# A nanobody against an EAL domain-containing protein

Let's begin with a tyrosine. It sits on a strand of our target, an EAL domain-containing protein from Alphaproteobacteria, and offers an aromatic ring in a site rich in acidic side chains.

The target sequence, possibly a single domain of the protein: MHEKIQEGFDVFLHDGDDSVGAVRRVHRHGIMVYVEDAGDYDVPVAAIVDVDAEKVILDAGKLDPKMLDAIRRRHRDEDPKLVG

Our starting nanobody: EVQLVESGGGVVQPGRSLRLSCAASGFPFSYHPMHWVRQAPGKGLEWIGNILVSGTTNYNPSLKSLVTISRDDSTNTLYLQMNSLRAEDTAIYYCARGRPFSTRPDSNLNTFRSWGKGTLVTVSS

Predicted structure:
């Protein structure tokens, strides 16, 4: 667990340029992330790349595929050009 | 569909007070810090302040004595109370939603998820 993750920290994917959600709960072995307008997903400690300046950076390759799908759908609804 | 709709703008005499409202829909309002920003004619955007999900408010130091931000999560409404208005307070006033559950006391405008259309306040005798 990276030191001092707290509820409300911004959550980014590694190499992402925009927040995908926020830390909603901190557990002993991971965090729960609220994906903006999509819901809560558990994230294992192994997926946490870095924690700095109230931001949590995640490795997309270690996330639940359903969570990744939720992130992609949110960005498509917000700006369809980004999807593709 | 996320919508933010400001209301309460209009022409007001100097020295008077005005309360603006921002009606929110299409997202869980209580999950988001909310912000007020204004733009005076010919000027850039000026952040007024925010209110966090906790109810904590943070203000631009230059405006702190003039404004009060509040929210009502039961009606999905954000408010801006402005007092002792002056001609330089003439501006379009926007509400904006921040990143969910953010606790930041300041605002990088680039992080805002959604903006309203704005409401014009004209302070004129």
């Amino acid at each position: 667990m990276h030191e001092k993750i707290q509820e409300g920290f911004d959550v980014f994917l590694h190499d992402g340029d925009d927040s995908v959600g926020a830390v909603r709960r901190v557990h002993r072995h991971g965090i729960m992330v609220y994906v903006e307008d999509a819901g809560d997903y558990d994230v294992p400690v192994a997926a946490i790349v870095d924690v700095d300046a109230e931001k949590v950076i995640l490795d997309a390759g270690k996330l639940d595929p359903k969570m990744l799908d939720a992130i992609r759908r949110r960005h498509r609804d917000e700006d369809p050009k980004l999807v593709g | 569909e996320v919508q933010l709709v400001e209301s309460g703008g209009g022409v007001v005499q100097p020295g008077r007070s005005l309360r603006l409202s921002c009606a929110a829909s299409g997202f869980p309002f209580s999950y988001h810090p909310m912000h007020w920003v204004r733009q005076a004619p010919g000027k850039g955007l000026e952040w007024i302040g925010n209110i966090l999900v906790s109810g904590t408010t943070n203000y631009n130091p230059s405006l702190k004595s003039l404004v009060t931000i509040s929210r009502d999560d039961s009606t999905n409404t954000l408010y801006l109370q402005m007092n002792s208005l002056r001609a330089e307070d003439t501006a379009i006033y926007y509400c904006a939603r921040g990143r969910p559950f953010s606790t930041r006391p300041d605002s990088n405008l680039n992080t805002f998820r959604s903006w309203g259309k704005g409401t014009l306040v004209t302070v004129s005798s």

Every structure and binding effect here is a computer prediction, with nothing measured. Numbering runs sequentially along each chain and follows no antibody scheme.

That tyrosine is the target's Y34. At the start, the binder's Y31 in CDR1, and P100 and F101 in CDR3, rest against it, while CDR3 arginines pair with the target's D10, D18, E36, D37 and E54. We compare each design with the incumbent, the best so far, and substitutions carry forward only when their design takes its place.

## The middle of CDR3

We start with F101D in the binder, and the modelled interaction gets far weaker. The phenylalanine lies against the target's A22, R24 and Y34; with aspartate, the nanobody cannot be placed reliably. You might expect an acid to suit R24, but this patch seems to prefer a broad nonpolar surface.

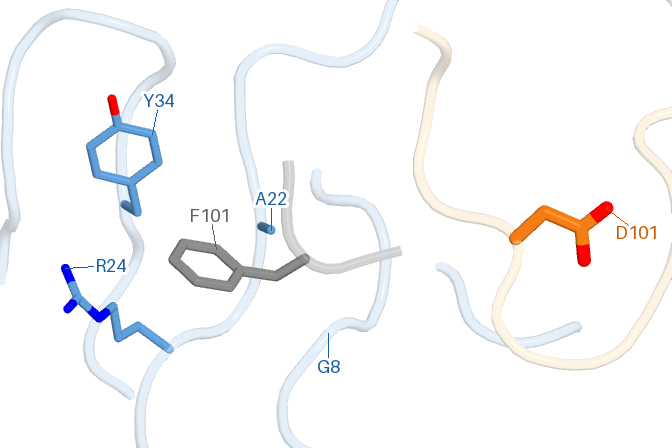
F101D overlaid on the earlier pose, with the old side chain gray, the new one orange, and target G8, A22, R24 and Y34 blue. These views use one predicted model apiece and draw its polar contacts as dashes; the text follows the consensus of the predictions, so the two can differ.

Two residues along, T103R improves the modelled interface and gives us a new incumbent. Threonine only grazes the target's E54, whereas arginine hydrogen-bonds to the target's Q6. Its longer reach probably brings that polar partner within range.

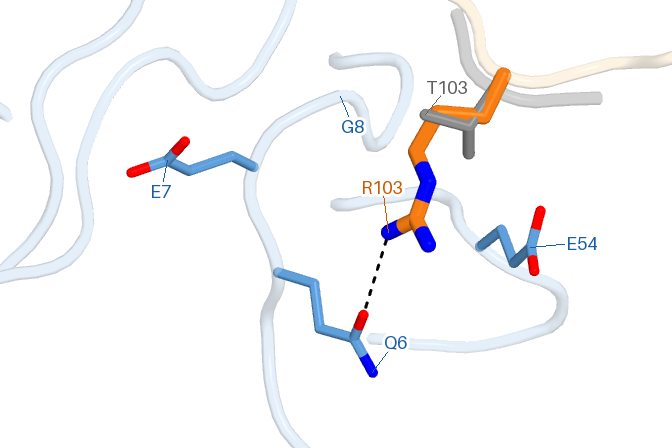
T103R beside target Q6, E7, G8 and E54.

What about R103Y? The modelled interaction gets weaker, so arginine stays. Tyrosine lies against the target's G8, F9 and E54 and hydrogen-bonds to E54, which also gains a salt bridge from the binder's R104. But the Q6 bond and the positive charge at 103 are gone, and they may matter more than the added packing.

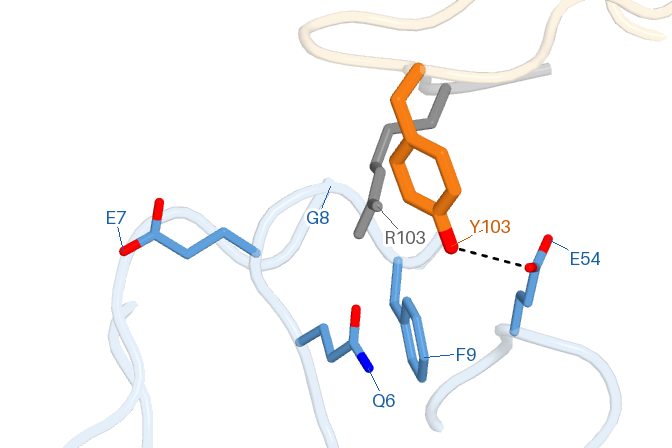
R103Y beside target Q6, E7, G8, F9 and E54.

## CDR3 and the acidic loops

With R113K, late in CDR3, the modelled interface deteriorates sharply. Arginine forms salt bridges with the target's D18 and E36 and hydrogen-bonds to its S19 backbone. Lysine keeps the charge, yet yields no dependable binding geometry. I infer that arginine's flat, branched tip matters, since it can engage several partners at once.

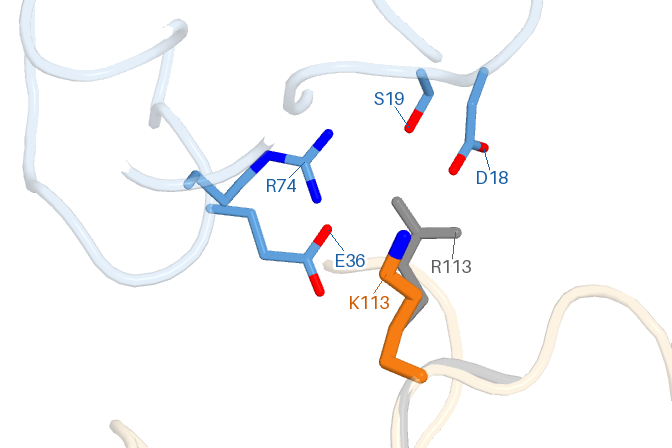
R113K overlaid on the earlier pose, with target D18, S19, E36 and R74.

Next come P100N, R104W and R113Y together, and the modelled interaction is much weaker, with no trustworthy placement. The design removes the proline lying against the target's Y34 and E36, an arginine brushing its D10 and K55, and the R113 network. That last loss could suffice, but we cannot separate the effects.

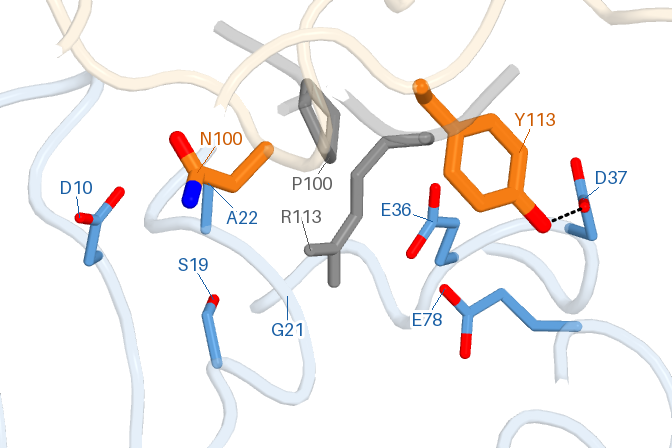
R113Y and P100N with target D10, S19, G21, A22, E36, D37 and E78.

## CDR1 and the target's tyrosine

Over in CDR1, Y31Q weakens the modelled interaction. The binder's tyrosine hydrogen-bonds to the target's R24 and rests against R24 and Y34; glutamine merely skims Y34. CDR3 gains contacts with the target's G8 and D10 but loses others with A22 and D37. The ring seems to supply packing that a flexible amide cannot.

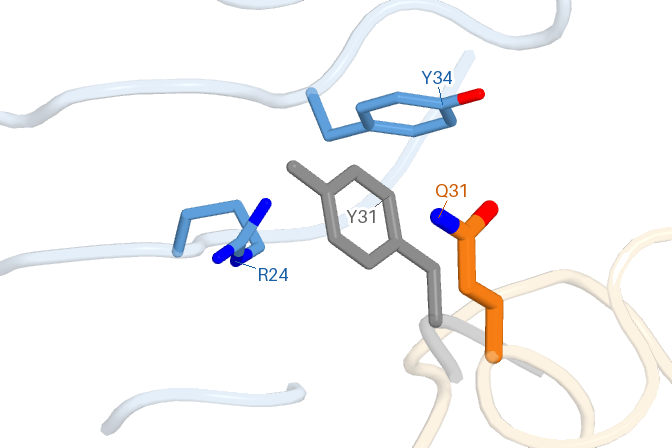
Y31Q beside target R24 and Y34.

Pair Y31H with D106N in CDR3, and the modelled interface deteriorates. The smaller histidine loses the R24 contacts and hardly reaches Y34, while the binder's F101 leaves the target's A22. Position 106 has no steady contact either way, so suspicion falls on Y31H, though this design doesn't isolate it.

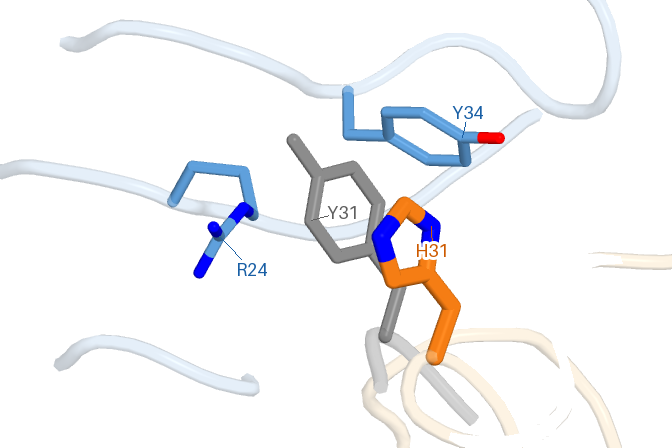
Y31H beside target R24 and Y34.

Now take Y31H, H32Y and P33A. The modelled interaction gets stronger, and all three enter the incumbent. H31 touches the target only lightly, and position 33 has no steady contact before or after. But where H32 just brushed the target's E36, Y32 lies against Y34 and E36 and hydrogen-bonds to Y34 and the D37 backbone. Tyrosine at 32 plausibly makes up for the one lost at 31, although the credit belongs to the set.

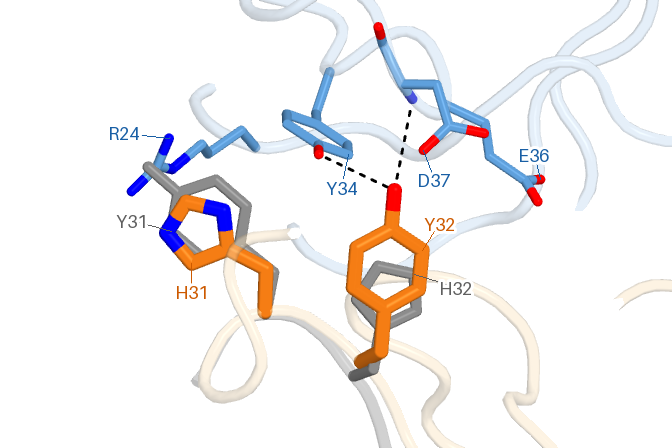
H32Y and Y31H with target R24, Y34, E36 and D37.

## CDR3 across the target's strands

Combining R99G, R103G and R104K makes the modelled interaction far weaker, and no convincing complex emerges. In the incumbent, R99 rests on the target's D10, and R103 lies along its E7 to F9 stretch. R104 bridges to the target's D10 and E54 and bonds to the A53 backbone. The glycines remove side chains and may loosen the loop, while lysine offers fewer hydrogen-bonding options.

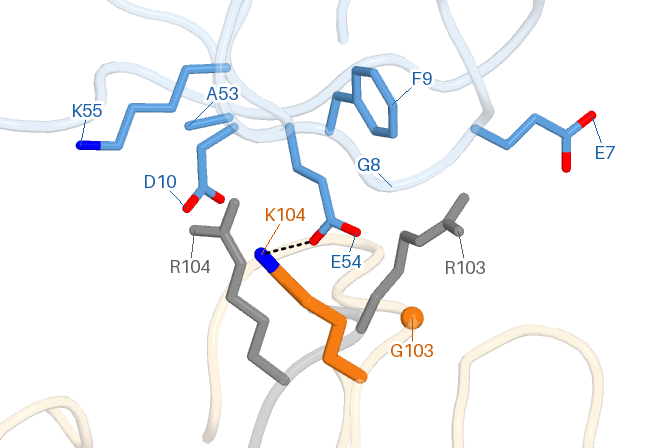
R103G and R104K with target E7, G8, F9, D10, A53, E54 and K55.

Under F101E and R103N, the modelled interface deteriorates severely, leaving the nanobody's position uncertain. An acid replaces the ring against the target's R24 and Y34, and a short amide replaces the arginine along its G8 and F9. Both make the loop more negative, probably a poor match for this acidic site.

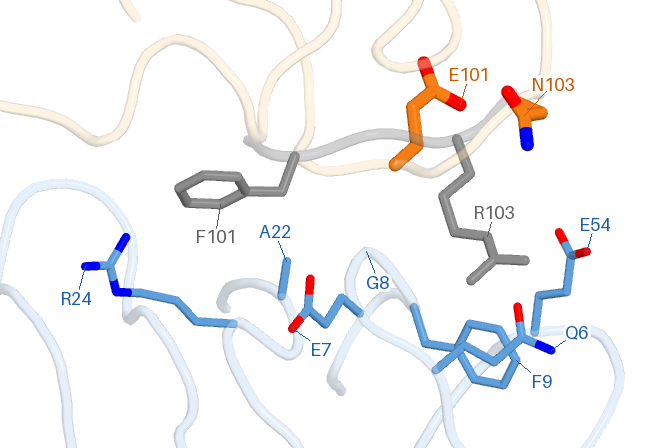
R103N and F101E with target Q6, E7, G8, F9, A22, R24 and E54.

## The flanks of CDR3

Our next design carries T111H and F112V. The modelled interface improves, and both are kept. Threonine had no steady partner, but histidine settles against the target's D18; position 112 makes no lasting contact in either form. Elsewhere, the binder's S102 hydrogen-bonds to the target's D10, and R103 pairs backbone to backbone with G8, although R113 loses its E36 salt bridge. The benefit may come from the new contact, a reshaped loop, or both.

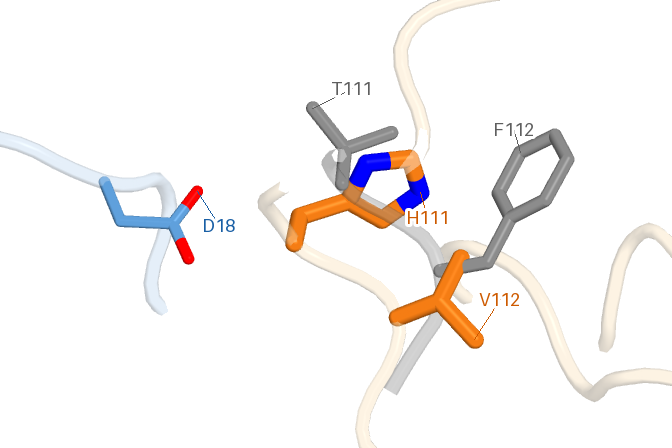
T111H and F112V with target D18.

P100V, on its own, leaves the modelled interaction much weaker. Proline sits against the target's Y34 and E36, and valine, though also nonpolar, gives no reliable docked arrangement. Proline restricts the backbone, so it may also hold its neighbour F101 in position.

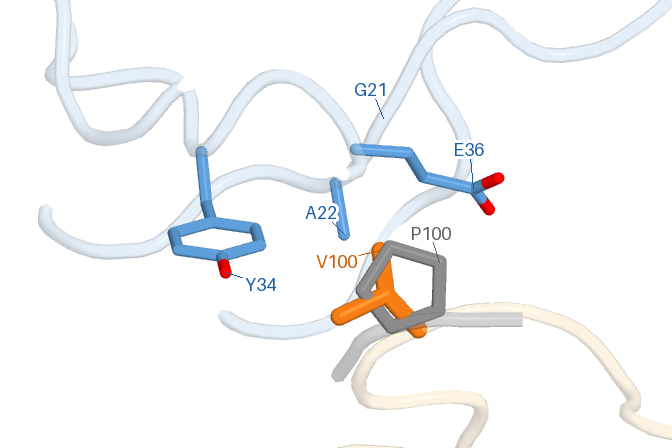
P100V beside target G21, A22, Y34 and E36.

Here is D106N by itself: the modelled interaction gets stronger, and this becomes the incumbent. Neither side chain steadily touches the target, so direct contacts don't explain it. The binder's R99 and R104 gain packing against the target's S19 and K55 respectively, while Y32 loses some against Y34. Shedding a negative charge may help near an acidic surface. Notice that this same substitution earlier belonged to a losing pair.

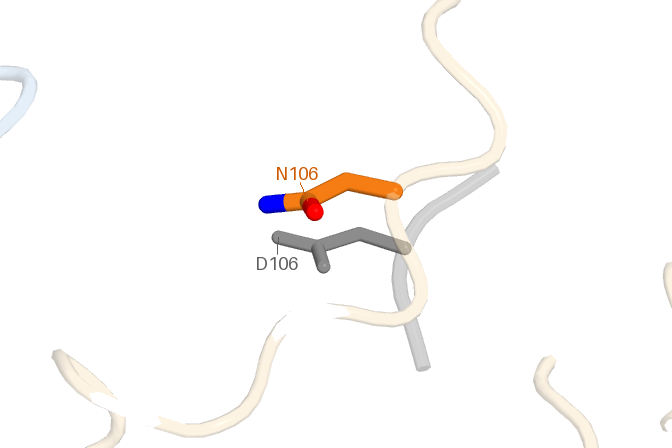
D106N, with no target residue close enough to be drawn.

When R99K comes with R113S, the modelled interface deteriorates greatly. Lysine keeps the salt bridge to the target's D18 and adds one to E36, but sits near the target's positive R74. Serine hydrogen-bonds to E36, giving up arginine's bridge to D18 and its packing against R74. The new contacts apparently fail to replace the old.

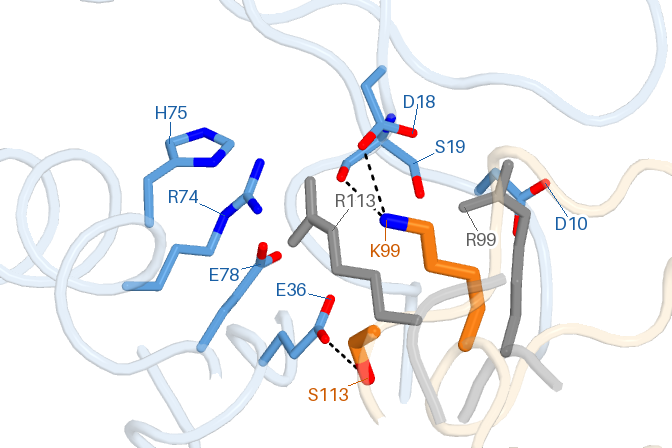
R99K and R113S with target D10, D18, S19, E36, R74, H75 and E78.

Try R113Q alone, and the modelled interaction gets far weaker. Glutamine loses the D18 bridge and only grazes the target's H75 and E78. Further off, the binder's S102 and R103 lose their bonds to D10 and G8. Any relief from repulsion by R74 seems outweighed, perhaps because R113 helps seat the whole loop.

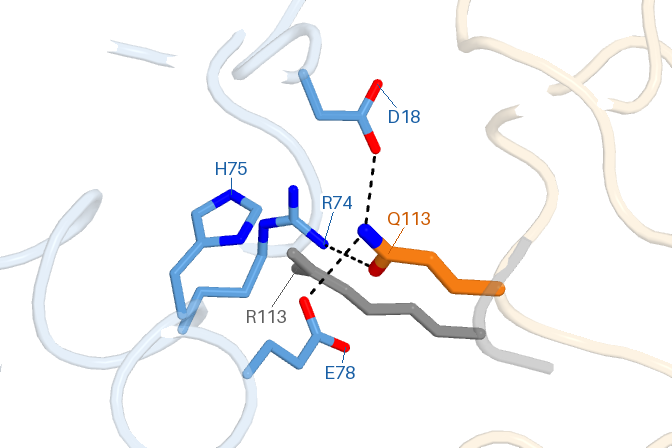
R113Q beside target D18, R74, H75 and E78.

## Both loops around Y34

P28L and H31V in CDR1, together with R99Q, weaken the modelled interaction drastically; no credible placement remains. P28 and H31 only skim the target's Y34, whereas R99 bridges to its D18 and rests on S19. Losing that arginine is the obvious suspect, but a change in CDR1's shape could contribute.

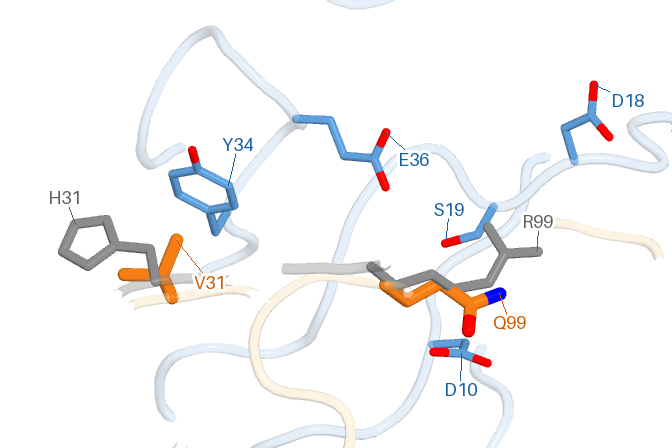
R99Q and H31V with target D10, D18, S19, Y34 and E36.

For F101E, S102N and R104N, we see a steep deterioration of the modelled interface, and the binding mode is unresolved. The design removes the ring against the target's R24 and Y34, alters the serine bonded to D10, and drops the arginine bridging to that same acid. Packing and charge pairing probably suffer together.

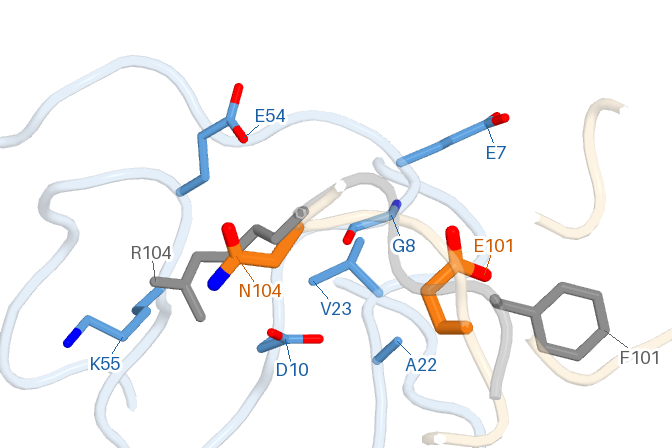
R104N and F101E overlaid on the earlier pose, with target E7, G8, D10, A22, V23, E54 and K55.

And F101V? The modelled interaction is far weaker, with no well-defined complex. Valine is nonpolar but short and branched, and presumably cannot span the target's R24 and Y34 as phenylalanine does. Alongside the acidic replacements, this suggests that size and shape matter here as well as hydrophobicity.

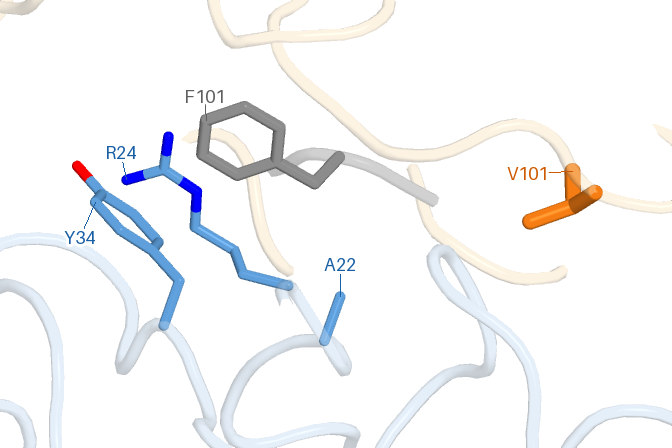
F101V overlaid on the earlier pose, with target A22, R24 and Y34.

## The whole interface

The best design overall carries Y31H, H32Y, P33A, T103R, D106N, T111H and F112V. Its modelled interaction is far stronger than the starting nanobody's, and its interface is predicted with confidence.

Its sequence: EVQLVESGGGVVQPGRSLRLSCAASGFPFSHYAMHWVRQAPGKGLEWIGNILVSGTTNYNPSLKSLVTISRDDSTNTLYLQMNSLRAEDTAIYYCARGRPFSRRPNSNLNHVRSWGKGTLVTVSS

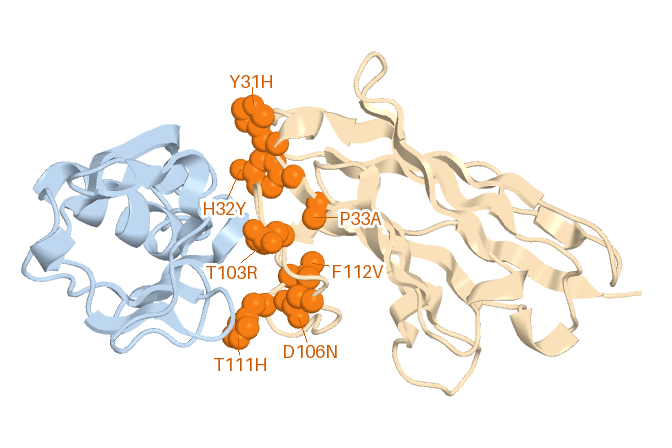
The final complex, with the target pale blue, the binder pale orange, and side chains that differ from the start as orange spheres.

So what does this target want? Around its Y34, the predictions favor rings: proline at binder position 100, phenylalanine at 101, and a CDR1 tyrosine that both packs and hydrogen-bonds, here at 32.

Along the acidic surface, they favor arginine, most clearly at 113, facing the target's D18, and at 103, reaching Q6 and E54. The binder's R97, R99 and R104 also form salt bridges, though R97 is never varied and the others change only in combinations. Serine at 102 and histidine at 111 add contacts without being tested alone, and at 106 asparagine is preferred to aspartate.

The predictions argue against small or acidic side chains at 101, valine at 100, tyrosine at 103, and stripping arginines from CDR3. At 113, even lysine is predicted to be a poor substitute.